# Tuning an antibody against a bacterial acyl carrier protein

The target is an acyl carrier protein from a Burkholderiales bacterium.

Target sequence: MLTVDALAVRGIIAEGLEAGAVGIINEIRVREAFFAGTWDIRIADLDMDSLARMELSMAIEIALGVSLAASDFDRYATLGELVDMLVERTNA

Starting antibody Fv, numbered sequentially along each chain: VH: EVQLLESGGGLVQPGGSLRLSCAVSGITVSDYDMNWVRQAPGKGLEWIGIIEDDGDTEYATWAKGRFTISRDNSKNTVYLQMNSLRAEDTAVYYCARDGKSTAVFGELDLWGQGTLVTVSS VL: DIQMTQSPSSVSASVGDRVTITCQSSPSVNYVVVSWYQQKPGKAPKLLIYETKKLQSGVPSRFSGSGSGTDFTLTISSLQPEDFATYYCGGDDLIDNVLTFGGGTKVEIK

Computed backbone of the complex, before any changes:
């Protein structure tokens, strides 16, 4: 069971990826599996360009108050790891 | 107590047609996605297709045009119509229930015993 | 349709051994979720792992699943006599809405 905080974080990430034109998140069953915590992906495999990284960074900062530079995403192996970090930080 | 029972298998000549049935008991078949999977003798599993709870179907590319899945809710039964049969269609045919995952399908948590189809001259 | 390349095709192992079986999607796509099945001769397959790493009810905890993206693994931590069987992965393609099985791995007693 995902907590309300985890679901909210996944929603913010999905919106940021969409704003950055990272199209895989718009595939209906991929999006559903991401929200359910069932599907995960290596961040390198998202192939985010600098605009996509900026859009995601902005979505996270605006919604959660967590400041990440575009290069900070490379510190996480998977999208799920990023979610876990953000959940931890927002529960402080 | 939940059971899936396939029937309708047997010997058929190449070019022939056959309809398999999957009789479902212990649950309402239209509450679940239902799959057909086959296994040629001594070979691996091969997915054929799915009928979703809403009645939508999807098929493996090789099955499209020859195989059709349907459901009769009043009989609690799923069907596999097979046309233009070939020797390579010889297999045990299983129906399988998809689990009630909210995000994915193809997680086949209940299987029937299978029914053998032999395509031979 | 995607292909699931499963390896090895067979393994000879002793009771107590750790056994690792892998599946890889081909082409290498990153929108697959995997299930794992056990099949004994003359029987229908039995679901072991769903949603890549979740253990099906009634399945011993020595079975585990892992992976993300294109690469997935089933592990049996300490092989038991009842575990000699053939194992299959099933890849759910979240975009094309098809399921594809791997070619199978026969686990045999050494």
């Amino acid at each position: 069971m995902l907590t309300v905080d985890a679901l909210a974080v996944r929603g913010i990430i999905a919106e940021g990826l969409e704003a950055g034109a990272v199209g895989i998140i718009n595939e209906i069953r991929v999006r559903e599996a991401f929200f359910a915590g069932t599907w995960d992906i290596r961040i390198a495999d998202l192939d985010m360009d600098s605009l996509a990284r900026m859009e995601l960074s902005m979505a996270i900062e605006i919604a959660l108050g967590v400041s990440l530079a575009a290069s900070d995403f490379d510190r996480y192996a998977t999208l799920g790891e990023l979610v876990d970090m953000l959940v931890e930080r927002t529960n402080a | 107590e939940v059971q899936l029972l396939e029937s309708g298998g047997g010997l058929v000549q190449p070019g022939g047609s056959l309809r398999l049935s999957c009789a479902v008991s212990g649950i309402t078949v239209s509450d679940y996605d239902m799959n057909w999977v086959r296994q040629a003798p001594g070979k691996g599993l091969e997915w054929i297709g799915i009928i979703e709870d809403d009645g939508d179907t999807e098929y493996a590319t090789w099955a499209k045009g020859r195989f059709t899945i349907s459901r009769d809710n009043s009989k609690n039964t799923v069907y596999l119509q097979m046309n233009s049969l070939r020797a390579e269609d010889t297999a045990v045919y299983y129906c399988a229930r998809d689990g009630k995952s909210t995000a994915v399908f193809g997680e086949l948590d209940l299987w029937g015993q299978g029914t053998l189809v032999t395509v031979s001259s | 349709d995607i292909q699931m390349t499963q390896s090895p095709s067979s393994v000879s192992a002793s009771v107590g051994d750790r056994v690792t079986i892998t599946c890889q999607s081909s082409p290498s796509v990153n929108y697959v979720v995997v299930s794992w099945y056990q099949q004994k001769p003359g029987k229908a397959p039995k679901l072991l792992i769903y949603e890549t790493k979740k253990l099906q009810s009634g399945v011993p905890s020595r079975f585990s699943g892992s992976g993300s993206g294109t690469d997935f693994t089933l592990t049996i931590s300490s092989l038991q006599p009842e575990d000699f069987a053939t194992y299959y992965c099933g890849g759910d393609d979240l975009i094309d809405n098809v399921l594809t099985f791997g070619g199978g791995t026969k686990v045999e007693i050494k």

Every structure and binding effect here, however plausible, is a prediction and has not been measured.

## 1. What happens with heavy F105E and light L94Y?

This mutant ranks far worse than the starting design, which remains the current lead. Originally, heavy Phe105 in CDR-H3 lies against the target's Arg29, while light Leu94 in CDR-L3 nestles among target Arg29, Val30 and Trp39. After the swaps, the complex cannot be modelled reliably. Glutamate gives up an aromatic face and tyrosine brings bulk and a hydroxyl to a greasy spot, so either could be responsible.

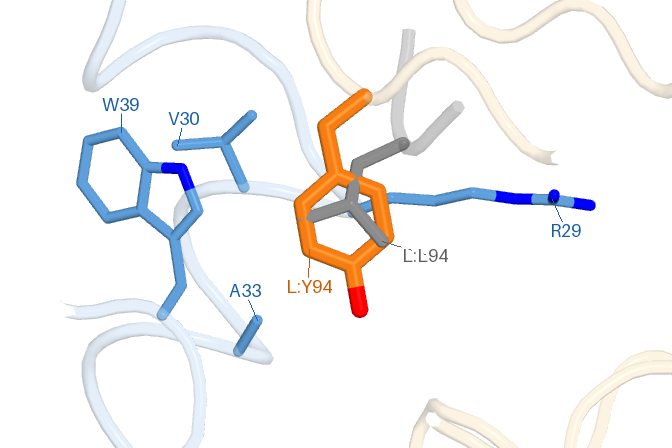
Light L94Y beside target Arg29, Val30, Ala33 and Trp39, with the old side chain gray, the new one orange and the target's residues blue. In every panel, a dashed line is a polar contact in that particular model; the text counts only contacts that most of the models share.

## 2. How do light V32L and V33Q fare?

The pair comes out behind in the prediction. In CDR-L1, light residue 32 only grazes target Trp39, whether it is valine or leucine. Light Val33 rests against Thr38 and Trp39 in a target loop, and glutamine exchanges that packing for a hydrogen bond to Thr38.

Nearby, light Asn30 gains a hydrogen bond to the backbone of target Asp45, and light Ser68 in the framework loses touch with target Asp40. The new polar contacts may not repay the lost packing.

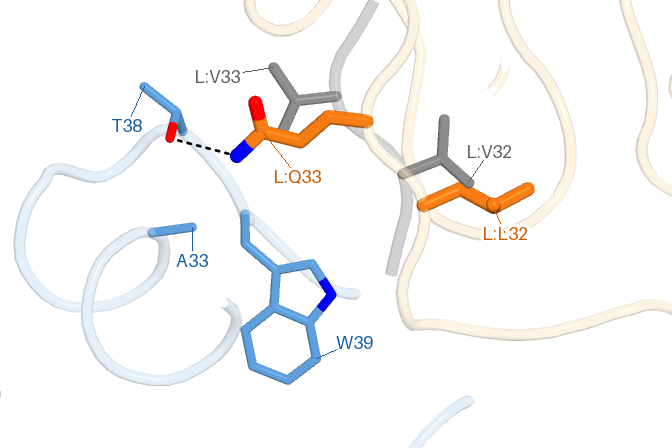
Light V33Q and V32L with target Ala33, Thr38 and Trp39.

## 3. What do light E51Q and L94F do?

Together they are predicted to bind more weakly than the current lead. Light Phe94 keeps the leucine's partners and also reaches target Ala33. In CDR-L2, light Gln51 still touches target Thr38 but lacks the hydrogen bond that glutamate made.

CDR-L1 contacts shift too: light Tyr31 picks up target Trp39 and Ile41, while light Asn30 loses both. Light Ser68 leaves target Asp40. The larger ring may push the interface out of register, though the missing hydrogen bond could matter as well.

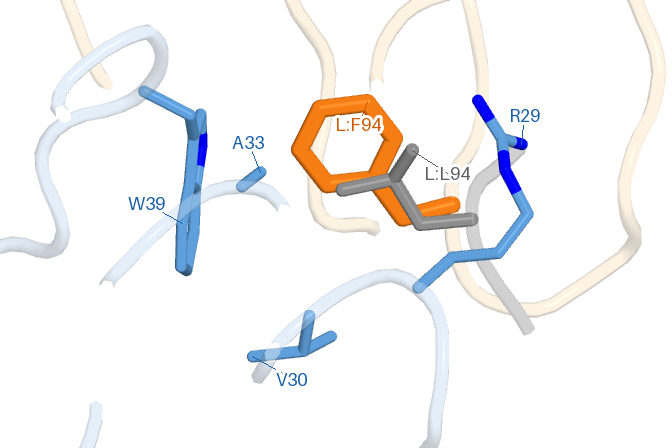
Light L94F with target Arg29, Val30, Ala33 and Trp39.

## 4. Where do light Y31R and I95G land?

This mutant ranks about level with the current lead and is not kept. Light Tyr31 leans on target Ile24, whereas arginine forms a salt bridge with target Glu27 and touches Val30. Those are the very residues that light Ile95 covers from CDR-L3, and glycine there retains only a faint brush with Glu27. A gain at one position may be cancelling a loss at the other.

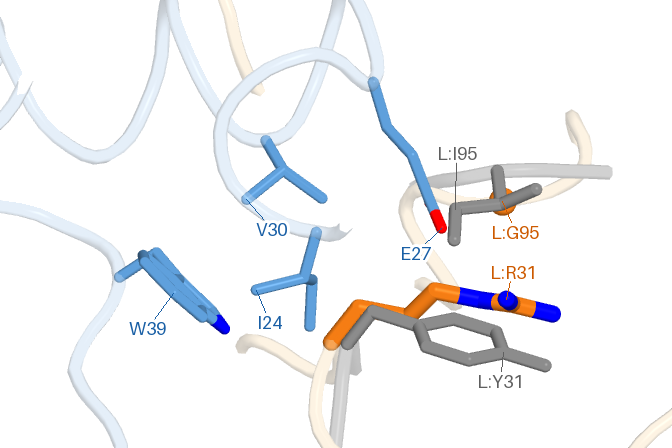
Light Y31R and I95G with target Ile24, Glu27, Val30 and Trp39.

## 5. What about light L94Q by itself?

The mutant scores far below the current lead, and no dependable binding arrangement emerges. With just one swap, the loss belongs to light position 94. Glutamine is roughly leucine's size, but its amide is costly to bury without hydrogen-bond partners. The patch formed by target Val30, Trp39 and the hydrocarbon stem of Arg29 appears to need a nonpolar occupant.

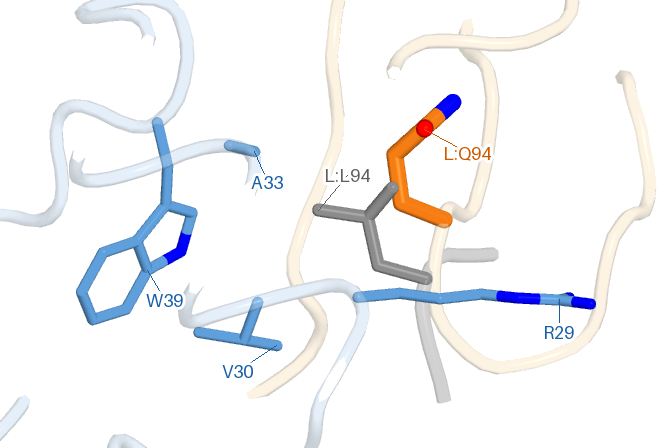
Light L94Q with target Arg29, Val30, Ala33 and Trp39.

## 6. Does light N30K change anything?

Predicted binding is essentially unchanged, so the starting design stays in front. Light residue 30 keeps its backbone hydrogen bond to target Trp39, a bond that needs no particular side chain. Lysine gives up asparagine's contact with target Ile41 and instead lies along target Asp45, forming a salt bridge. Charges must shed water to pair up, which may explain why this trade yields so little.

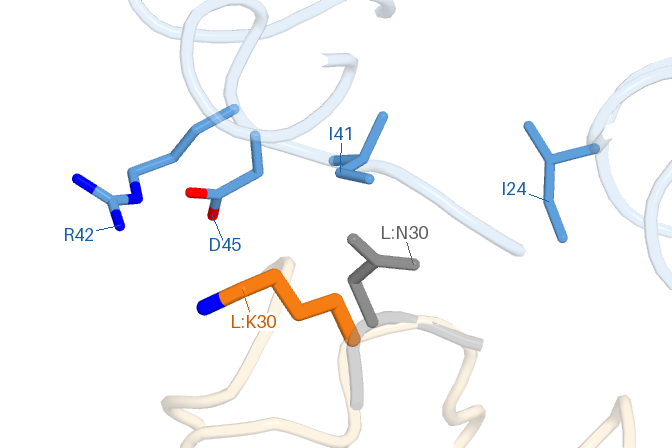
Light N30K with target Ile24, Ile41, Arg42 and Asp45.

## 7. How does light L94Q fare alongside light N97Y?

The combination comes out far behind in the prediction, with no trustworthy placement on the target. Besides removing the leucine from its hydrophobic patch, it replaces light Asn97, which hydrogen-bonds to target Arg29. Since L94Q alone already causes a large drop, this says little about tyrosine at 97.

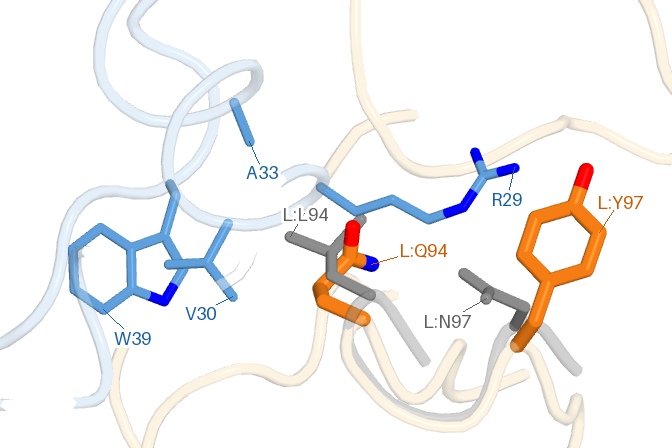
Light L94Q and N97Y with target Arg29, Val30, Ala33 and Trp39.

## 8. What comes of light V33L and I95L?

This mutant ranks worse, and its binding geometry is uncertain. In the current lead, light Val33 meets target Thr38 and Trp39, and light Ile95 meets target Glu27 and Val30. Both swaps stay hydrophobic, but valine and isoleucine branch next to the backbone, while leucine branches one carbon farther out. Shape may therefore matter at one or both sites.

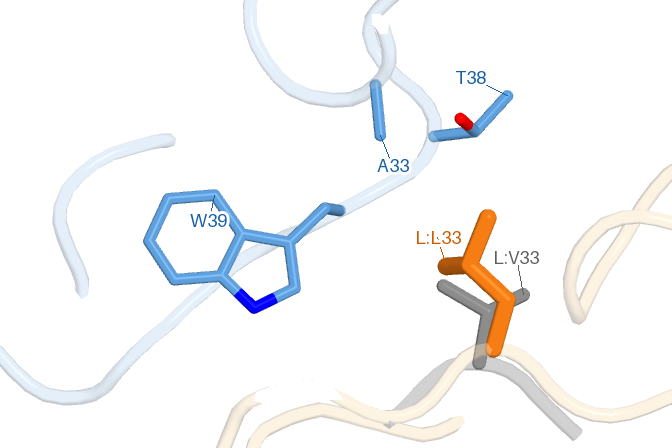
Light V33L with target Ala33, Thr38 and Trp39.

## 9. And light L94V?

Valine is predicted to bind far more weakly, and the antibody no longer settles into a convincing position. It is nonpolar like leucine but a carbon shorter, so it probably cannot fill the space among target Arg29, Val30 and Trp39. Taken with the glutamine result, this suggests that light position 94 needs both hydrophobicity and reach.

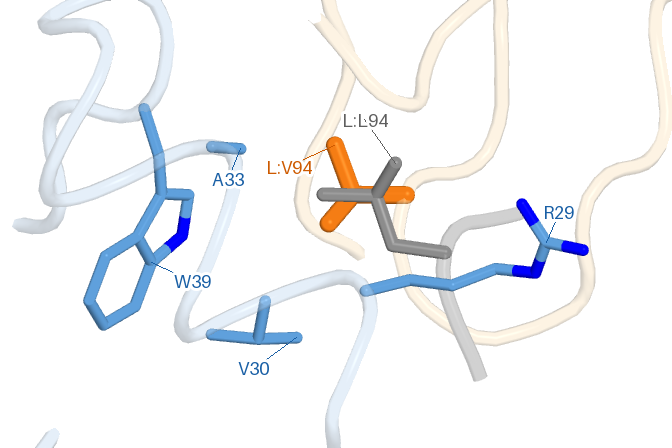
Light L94V with target Arg29, Val30, Ala33 and Trp39.

## 10. What does light Y31S do?

The mutant comes out ahead in the prediction and becomes the current lead. The tyrosine's packing against target Ile24 goes away, and serine only skims target Val30 and Trp39. Contacts alone don't explain the gain. Perhaps the bulky ring was awkward to accommodate, and a small side chain lets CDR-L1 sit more comfortably.

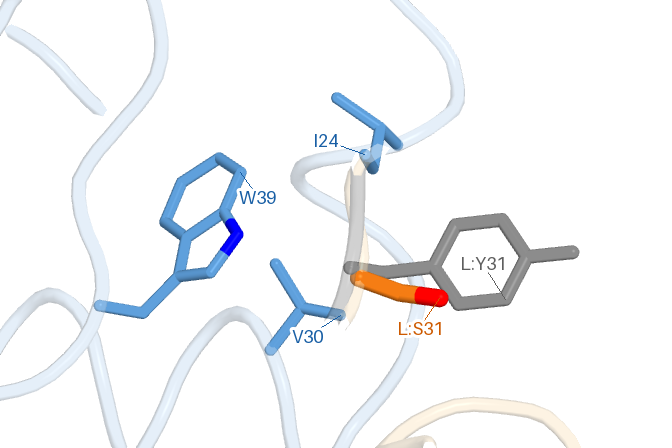
Light Y31S with target Ile24, Val30 and Trp39.

## 11. How do light V33Q and L94F work together?

They score far below the current lead, which now carries light Ser31, and give no reliable model of the complex. Light Val33 and Leu94 both bear on target Trp39, so this mutant alters two of that ring's neighbors at once. Each swap has already appeared in a pair that ranked worse, but neither has been tested alone.

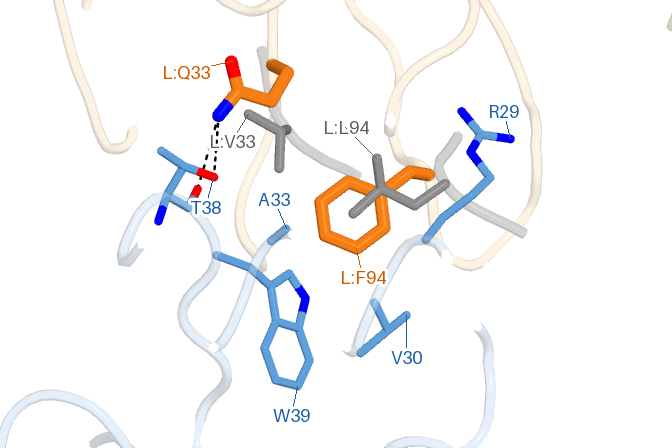
Light L94F and V33Q with target Arg29, Val30, Ala33, Thr38 and Trp39.

## 12. What happens when heavy D33Y joins light N30K?

This mutant is predicted to bind more tightly, and both swaps enter the current lead. Light Lys30 keeps the backbone hydrogen bond to target Trp39 and adds packing and a salt bridge with target Asp45, this time while still touching target Ile41. Heavy residue 33, in CDR-H1, has no lasting contact with the target before or after.

N30K alone made no difference when light Tyr31 was next door. The gain could come from lysine fitting better beside serine, from an indirect effect of heavy Tyr33, or from both.

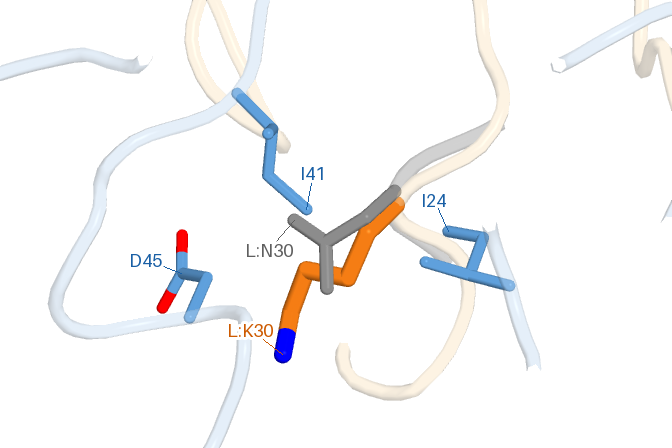
Light N30K with target Ile24, Ile41 and Asp45.

## 13. Where do light N97S and V98T leave things?

The mutant ranks worse than the current lead. Light Ser97 hydrogen-bonds to target Arg29 just as asparagine does, and light residue 98 stays clear of the target in either form. The contacts offer no explanation, though a shorter side chain at 97 or a more polar one at 98 might subtly reshape CDR-L3.

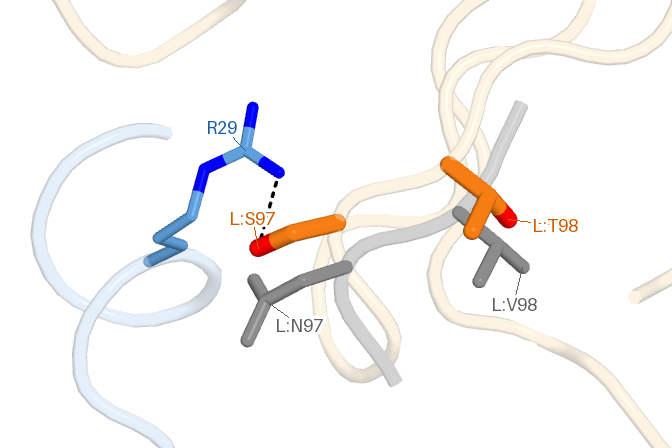
Light N97S and V98T with target Arg29.

## 14. What is the effect of heavy F105E with light K30H?

The pair comes out behind in the prediction. Light His30 preserves the backbone bond to target Trp39 and the packing with Ile41 and Asp45, but the salt bridge disappears, as expected for a mostly neutral side chain.

Heavy Glu105 still lies against target Arg29, yet forms no salt bridge despite the opposite charge. Meanwhile, heavy Ala103 loses the backbone hydrogen bond it makes to that arginine in the current lead. Either swap could account for the drop.

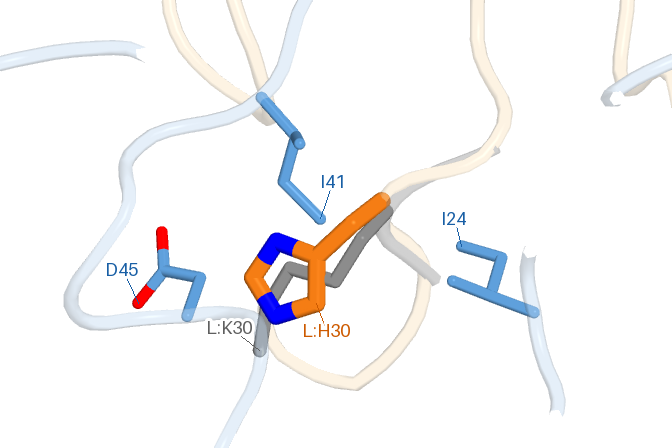
Light K30H with target Ile24, Ile41 and Asp45.

## 15. How about heavy L108M and light V34A?

This mutant scores above the current lead and takes its place, with both swaps carried forward. Neither heavy residue 108 in CDR-H3 nor light residue 34 in CDR-L1 holds a contact with the target, before or after. Any explanation is therefore indirect: a flexible methionine or a smaller alanine might help the neighboring binding residues settle into position.

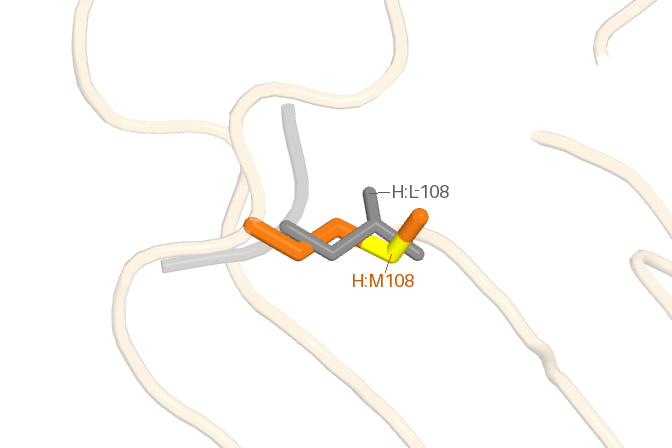
Heavy L108M, with no target residue near enough to draw.

## 16. What do light S31T and K54T bring?

They are predicted to bind more weakly than the current lead. Threonine's extra methyl group turns light Ser31's glancing contacts with target Ile24, Val30 and Trp39 into real packing. In CDR-L2, light Thr54 loses the lysine's slight touch on target Thr38.

Light Lys30 also moves its salt bridge from target Asp45 to Asp47, and light Ile95 slips off target Val30. Filling the space at 31 may disturb its neighbors, although K54T could contribute.

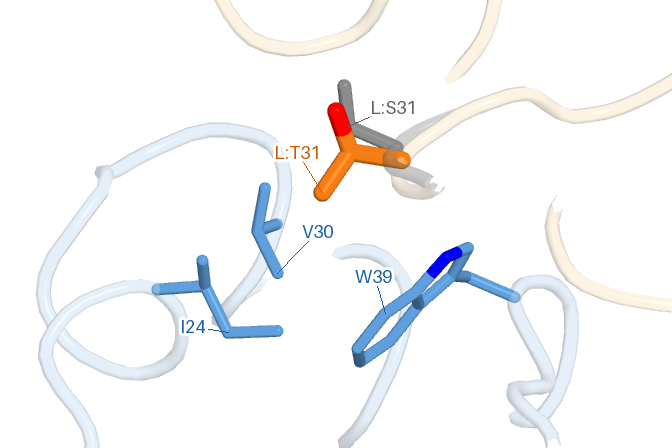
Light S31T with target Ile24, Val30 and Trp39.

## 17. How do light S31N and I95Q fare?

The mutant ranks far worse. Light Asn31 skims target Ile24, Val30 and Trp39 much as serine does. Light Gln95 stays against target Glu27 but loses isoleucine's hold on Val30. Uncovering that hydrophobic residue is a plausible cost, but I95G also lost this contact in a mutant that held level, perhaps because light Arg31 covered Val30 there. Asparagine offers no such cover.

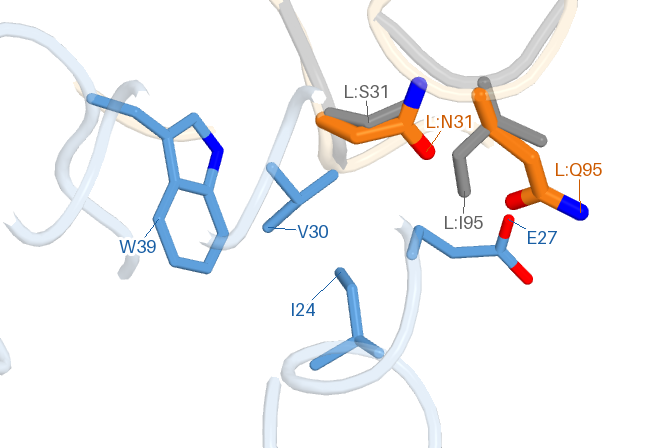
Light I95Q and S31N with target Ile24, Glu27, Val30 and Trp39.

## What does this target want from a binder?

The best design overall is mutant 15, which carries heavy D33Y and L108M plus light N30K, Y31S and V34A. It ranks far better than the start, and its interface is predicted with confidence.

Final sequence: VH: EVQLLESGGGLVQPGGSLRLSCAVSGITVSDYYMNWVRQAPGKGLEWIGIIEDDGDTEYATWAKGRFTISRDNSKNTVYLQMNSLRAEDTAVYYCARDGKSTAVFGEMDLWGQGTLVTVSS VL: DIQMTQSPSSVSASVGDRVTITCQSSPSVKSVVASWYQQKPGKAPKLLIYETKKLQSGVPSRFSGSGSGTDFTLTISSLQPEDFATYYCGGDDLIDNVLTFGGGTKVEIK

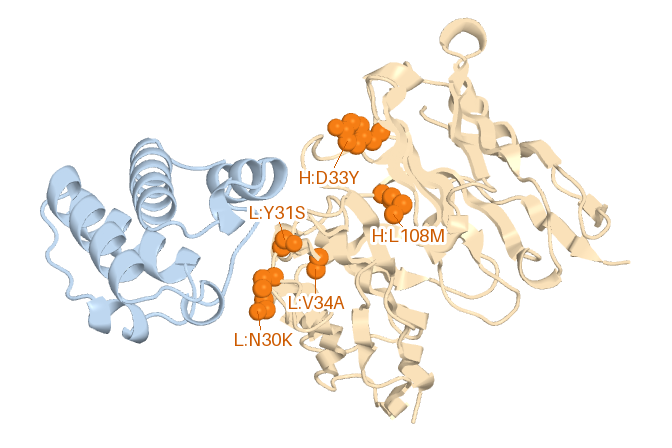
The final complex, with the target pale blue, the antibody pale orange and the side chains that differ from the start as orange spheres.

The predictions favor an interface carried mainly by the light chain and centered on target Arg29, Val30 and Trp39. Leucine at light 94 is the clearest preference. Glutamine and valine each cause a large drop alone, and every mutant with an aromatic ring there also falls behind. On either side, the best design keeps branched hydrophobic residues: light Ile95 against target Glu27 and Val30, and light Val33 against target Trp39.

Target Arg29, on a helix, is met by a salt bridge from light Asp92, a hydrogen bond from light Asn97, backbone hydrogen bonds from light Asp93 and heavy Ala103, and packing from heavy Phe105. Along the target's loop, light Glu51 touches Thr38, while light Ser68 and the backbone of light Gly69 engage Asp40.

In CDR-L1, the predictions favor a small serine at light 31 and, beside it, a lysine at light 30 that reaches target Asp45. Heavy Tyr33, heavy Met108 and light Ala34 are worth keeping, though their individual contributions are unknown. The things to avoid are polar or reshaped side chains on the hydrophobic patch, and bulk added just to make more contact.